Designing an antibody Fv against a RimJ/RimL family N-acetyltransferase

The target is a RimJ/RimL family protein N-acetyltransferase from Sphingomonadales. The site is formed mainly by helices and loops rich in arginine and lysine, with a small contribution from a strand.

Target sequence: MTKDDSLGLLVTLRDGDLTLEPLREEHRAALKAVCAEDQNIWEMYALSYAPDAFDDSFYKLLTNPARLPFAAVSGGEIAGVTAWIDANPRWLSAEIGNTYLSPRFRQNKVNGRMKRLLIAHGFACGLKRIQLCVDTRNERSQAACRKIGATLEGVLRNHMITWTGYLRDSAVFSIVERDRERLGY

Starting Fv sequences: VH: QVQLVQSGAEVKKPGASVKVSCKGSGYTFKHYDIHWVRQAPGQRLEWIGEIDNFDLYPYYNQKFKGRVTLTVDISASTAYMELSSLRSEDTAVYYCARSEDDDVDLNPMDVWGQGTLVTVSS VL: DVVMTQSPLSLPVTPGEPASISCRSSQSVSDGAGLNYLNWYLQKPGQSPQLLIYGASNRASGVPDRFSGSGSGTDFTLKISRVEAEDVGVYYCMQDDHSPRTFGQGTKVEIK

Binder residues carry the prefix H: for the heavy chain or L: for the light chain, and target residues have no prefix. Numbering runs sequentially along each chain and follows no antibody scheme. All structures and effects on binding described here are computed, not measured. Each candidate is built on and compared with the baseline, the best design so far, which is initially the starting Fv.

1. In CDR-L1, L:L35 rests against R116, while L:Y37 touches K109 and hydrogen-bonds to R116. What happens when L:L35Y and L:Y37R are made together? The pair is strongly disfavored by the calculation, and the baseline stays. The candidate cannot be placed reliably on the target, so there are no new contacts to read. An arginine near K109 and R116 may be repelled, or the larger tyrosine may not fit, but neither swap can be blamed individually.

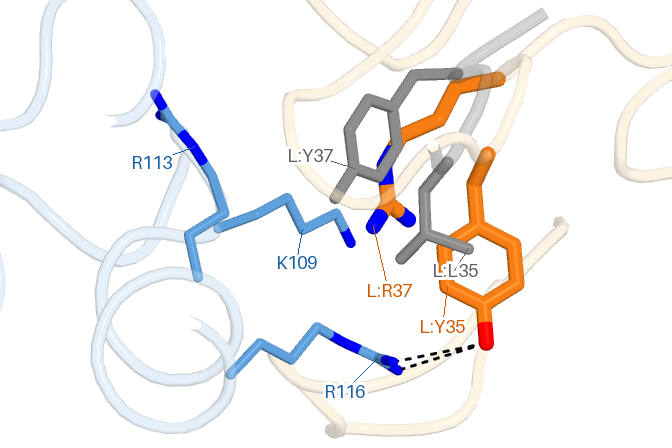
L:L35Y and L:Y37R near K109, R113 and R116, with old side chains in gray, new ones in orange and target residues in blue. Only one of the repeated predictions is pictured each time, with dashes for its possible hydrogen bonds; the text goes by what most predictions agree on, which may be fewer bonds.

2. H:D55, in CDR-H2, forms salt bridges with R106 and R140. How does H:D55I, which trades the charge for a branched hydrocarbon, fare? It is predicted to be highly beneficial and becomes the baseline. The isoleucine lies against P103, and the pose shifts. H:D33 and H:D52 now pair with R106 and H:H31 hydrogen-bonds to E139, while H:D101 and H:D102 give up some contacts. Probably the proline ring suits a nonpolar neighbor, and other aspartates can look after the arginines.

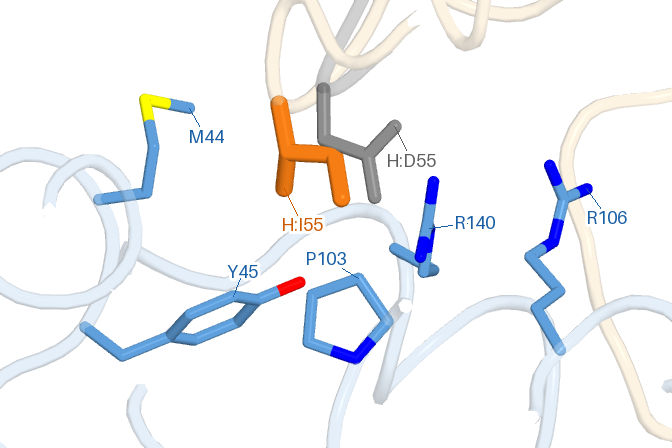
H:D55I with target residues P103, R106 and R140.

3. Next door, H:F54 leans on R140. Does adding a hydroxyl through H:F54Y matter? The swap is predicted to be neutral and is not kept. The tyrosine holds the R140 contact and adds a hydrogen bond to the backbone of E139. That bond may do little more than repay the cost of taking the hydroxyl out of water.

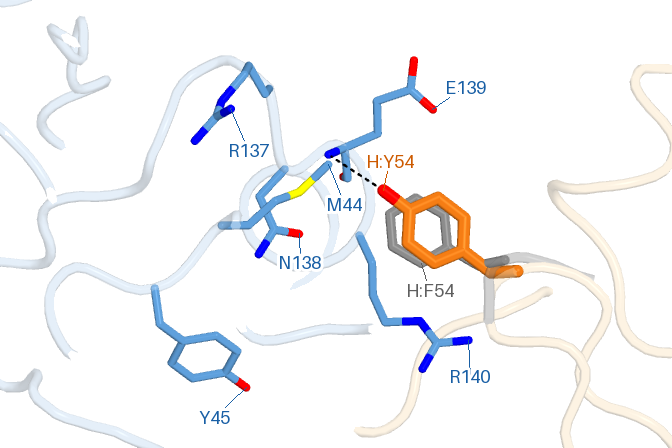
H:F54Y beside the target stretch from R137 to R140.

4. H:D101, in CDR-H3, makes salt bridges with R106 and R140. What if H:D101S is combined with H:F54Y, at the ring that rests on R140? The combination is predicted to be tolerated, without gain, so the baseline is unchanged. Both new residues touch R140. R106 loses its salt bridges to H:D33 and H:D52, but H:D102 picks up contacts with R106, Q107 and N108, which may compensate.

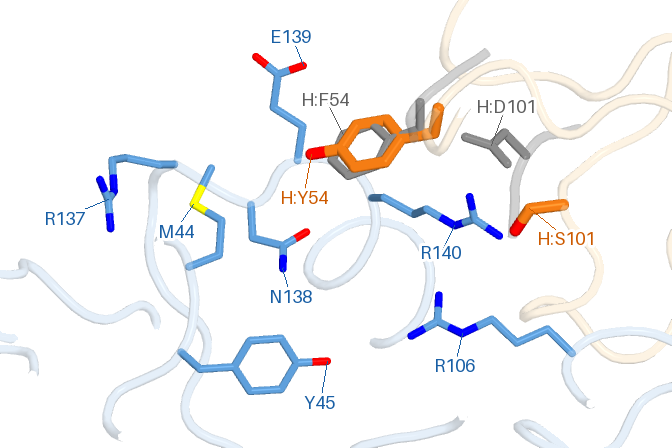
H:F54Y and H:D101S with R106, E139 and R140.

5. L:D96, in CDR-L3, holds K109 through a salt bridge and a backbone hydrogen bond. What comes of pairing L:D96Y with H:D101Q, which removes the charge facing R106 and R140? The predicted effect is neutral, and neither swap is carried forward. The glutamine lies against R140, while the tyrosine finds no lasting partner on the target. Contacts around H:D103 and H:V104 rearrange. Neither aspartate seems essential, although opposing effects could be hidden within the pair.

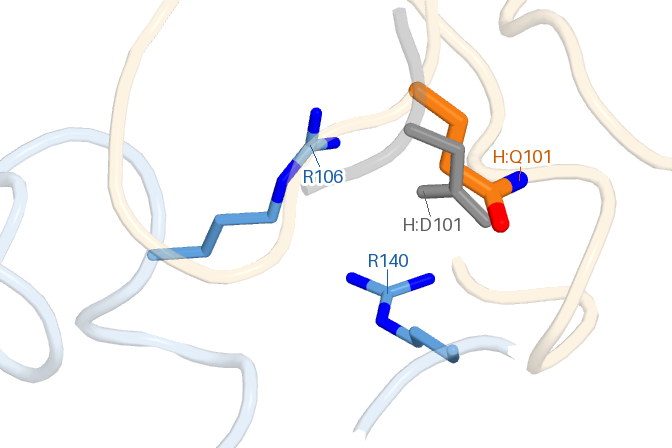
H:D101Q next to R106 and R140.

6. The small L:A33 in CDR-L1 touches R116. What does a much larger side chain, L:A33F, do here? The calculation favors it, and this candidate becomes the baseline. The ring keeps the R116 contact and reaches L117 and A120 on the same helix. Covering this nonpolar surface plausibly outweighs the contacts lost between H:D102 and R106 and between L:D31 and R113.

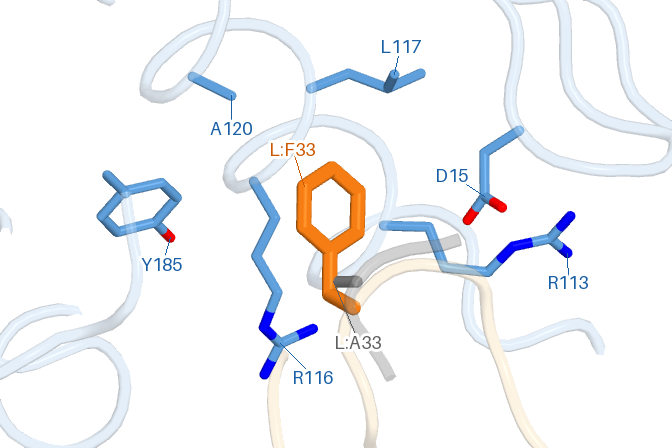
L:A33F among D15, R116, L117 and A120.

7. H:F54 still sits against R140 in this baseline. How does H:F54Y behave in the new setting? Again the swap is predicted to be neutral, and it is set aside. The hydrogen bond to the E139 backbone reappears and the R140 contact persists, which suggests that either aromatic ring does the same job.

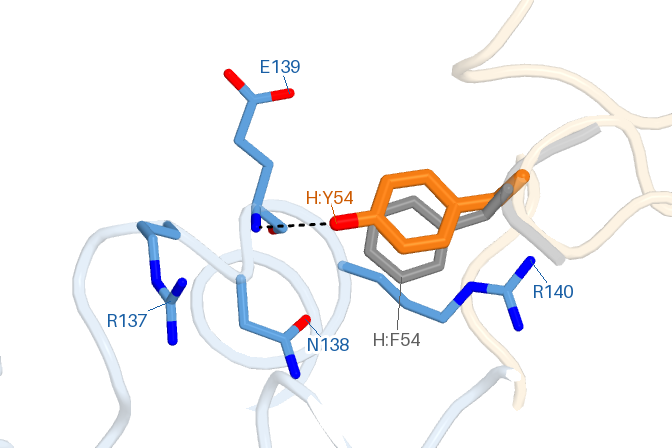
H:F54Y with R137, N138, E139 and R140.

8. H:D33, in CDR-H1, pairs with R106. H:V104, in CDR-H3, nestles among N111, G112, A144 and I148, and its backbone hydrogen-bonds to R116. What is the effect of H:D33Q with H:V104Y? Together they are predicted to be deleterious, so the baseline stands. The glutamine has no stable target contact. The tyrosine keeps the valine's partners, reaches K115 and hydrogen-bonds to N111, but hydrogen bonds from H:N107 to K147 and from L:R101 to Q107 disappear. The cost could come from the missing charge, the added bulk or both.

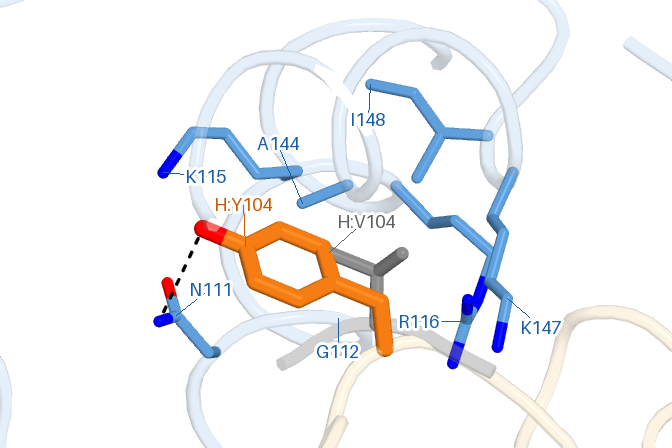
H:V104Y among N111, G112, K115, A144 and I148.

9. With H:V104 in that same niche between N111, G112, A144 and I148, what does H:V104I do alone? It is predicted to be tolerated but brings no advantage, and valine stays. Isoleucine touches K147 in place of G112 and preserves the other contacts. The niche apparently accepts an extra carbon without rewarding it.

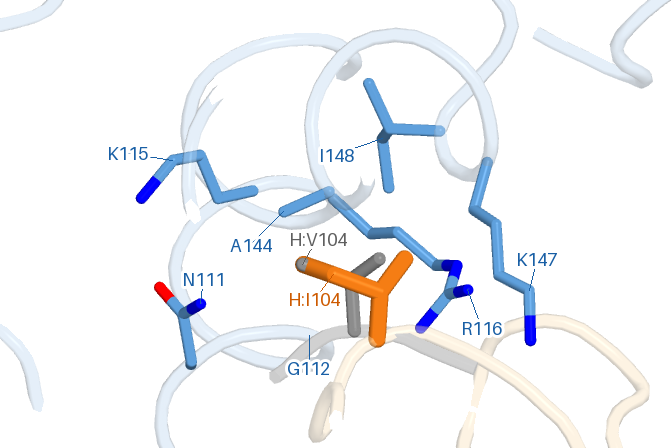
H:V104I among N111, G112, A144, K147 and I148.

10. L:S99, in CDR-L3, lies against Q107. How does the bulkier, nonpolar L:S99L compare? This swap is predicted to be damaging and is dropped. Leucine still touches Q107, but H:E50 loses its hydrogen bond to that residue, and H:D33 and H:D52 lose their salt bridges to R106. A larger side chain may disturb the way Q107 sits between the two antibody chains.

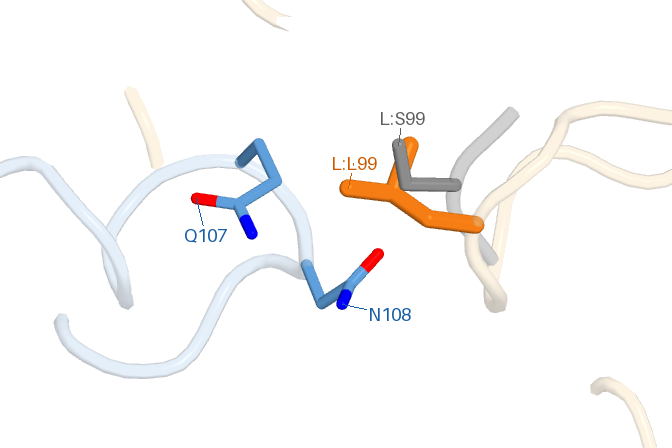
L:S99L beside Q107 and N108.

11. L:D97, in CDR-L3, only grazes Q107 and K109, and H:F54 rests on R140. What follows from L:D97F together with H:F54Y? The pair is predicted to be advantageous, and both swaps enter the baseline. The phenylalanine lies against K109 and R113, and the tyrosine again adds its bond to the E139 backbone. L:D31 regains R113, while L:F33 loses A120. Because H:F54Y alone is neutral on the same baseline in candidate 7, L:D97F is the likely source of the gain, perhaps because its ring covers the hydrocarbon stems of the lysine and arginine.

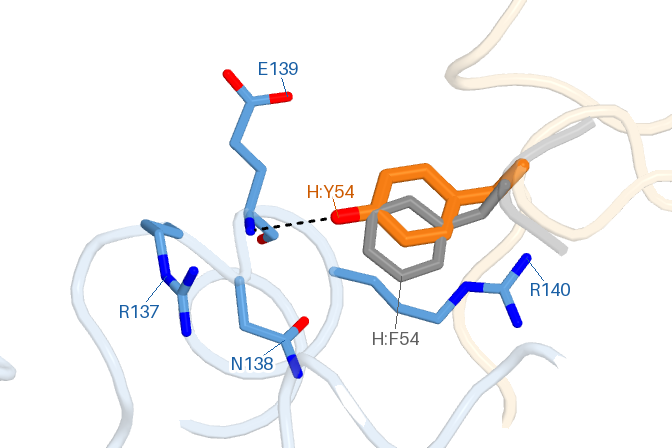
H:F54Y alongside R137, N138, E139 and R140.

12. H:D101 now presses against R140 and forms a salt bridge with it, while its backbone hydrogen-bonds to R106 and R140. What happens when H:D101G removes the side chain altogether? The change is predicted to be neutral and is not adopted. Glycine hardly reaches R140, and R106 loses contacts with H:D33, H:D52 and H:Y59. However, H:D102 now touches R106 and pairs with R140, so a neighboring aspartate seems able to stand in.

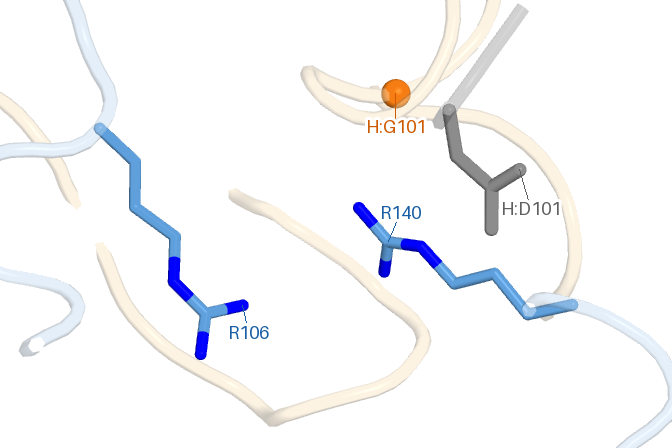
H:D101G with R106 and R140.

13. H:D103, in CDR-H3, touches R106, hydrogen-bonds to N111 and shares a backbone hydrogen bond with G112. How does the longer, uncharged H:D103Q fare? The calculation neither favors nor disfavors it, and the baseline holds. Glutamine rests against A144 instead, and R106 again loses H:D33, H:D52 and H:Y59. H:D102 gains contacts with R106, N111 and R140, another hint that this acidic loop can redistribute its work.

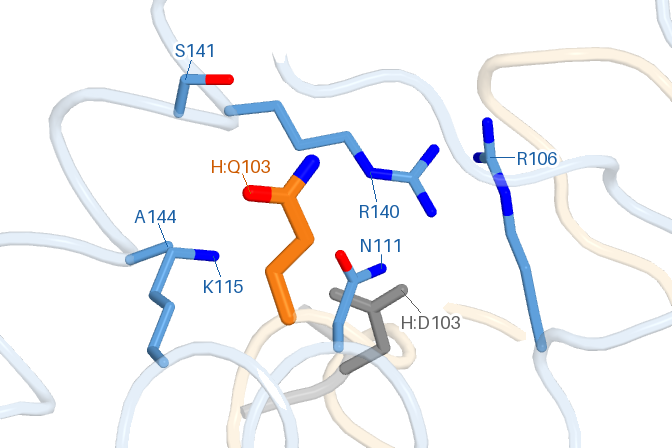
H:D103Q among R106, N111, R140 and A144.

14. In CDR-H2, H:Y57 lies against P103, while H:Y59 spans P103, R106 and Q107 and hydrogen-bonds to the P103 backbone. What do H:Y57F and H:Y59K do together? They are disfavored by the calculation, and neither is kept. Phenylalanine retains P103 and adds R104, but lysine touches only Q107. H:D33, H:E50 and H:D52 lose polar contacts, although CDR-H3 gains some. Putting a positive charge near R106 in place of a ring is a plausible cause, but the swaps are not tested separately.

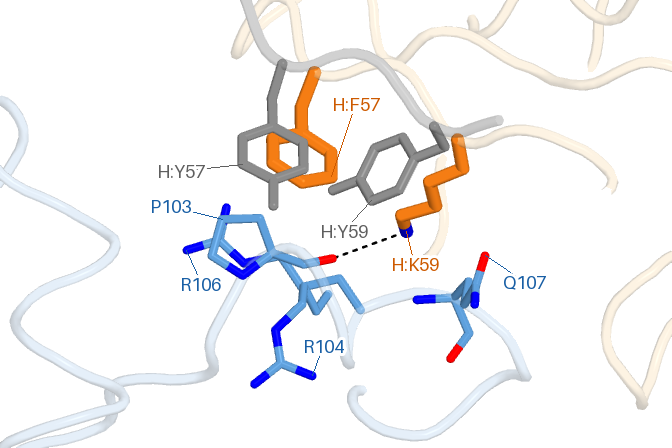
H:Y57F and H:Y59K with P103, R104, R106 and Q107.

The best design overall is candidate 11, which carries H:F54Y, H:D55I, L:A33F and L:D97F. The calculation strongly favors it over the start, and its interface is modelled with confidence.

Final Fv sequences: VH: QVQLVQSGAEVKKPGASVKVSCKGSGYTFKHYDIHWVRQAPGQRLEWIGEIDNYILYPYYNQKFKGRVTLTVDISASTAYMELSSLRSEDTAVYYCARSEDDDVDLNPMDVWGQGTLVTVSS VL: DVVMTQSPLSLPVTPGEPASISCRSSQSVSDGFGLNYLNWYLQKPGQSPQLLIYGASNRASGVPDRFSGSGSGTDFTLKISRVEAEDVGVYYCMQDFHSPRTFGQGTKVEIK

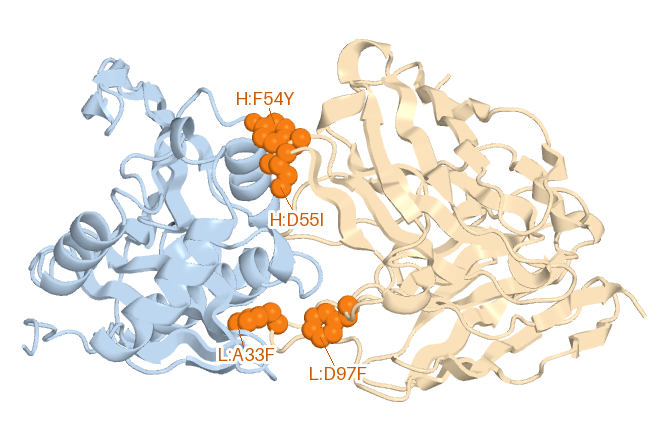
The whole final complex, with the target in pale blue, the binder in pale orange and the side chains that differ from the start as orange spheres.

What does this target want from a binder? Despite the site's positive charge, the predictions favor nonpolar side chains at selected positions. Isoleucine at H:55, against P103, brings the largest gain. Phenylalanine is favored at L:33, against R116 and L117, and probably at L:97, along K109 and R113. Either phenylalanine or tyrosine serves at H:54 over R140, and either valine or isoleucine at H:104 near N111 and A144.

Around these positions, the favored design keeps tyrosines at H:57 and H:59 on P103, a small serine at L:99 beside Q107, and acidic residues at H:33, H:52 and in CDR-H3 facing R106, R140 and K147. The individual aspartates at H:101, H:103 and L:96 appear replaceable, so a modelled salt bridge or hydrogen bond does not by itself make a residue necessary. The predictions argue against leucine at L:99, against H:D33Q with H:V104Y, against H:Y57F with H:Y59K, and most strongly against L:L35Y with L:Y37R beside K109 and R116.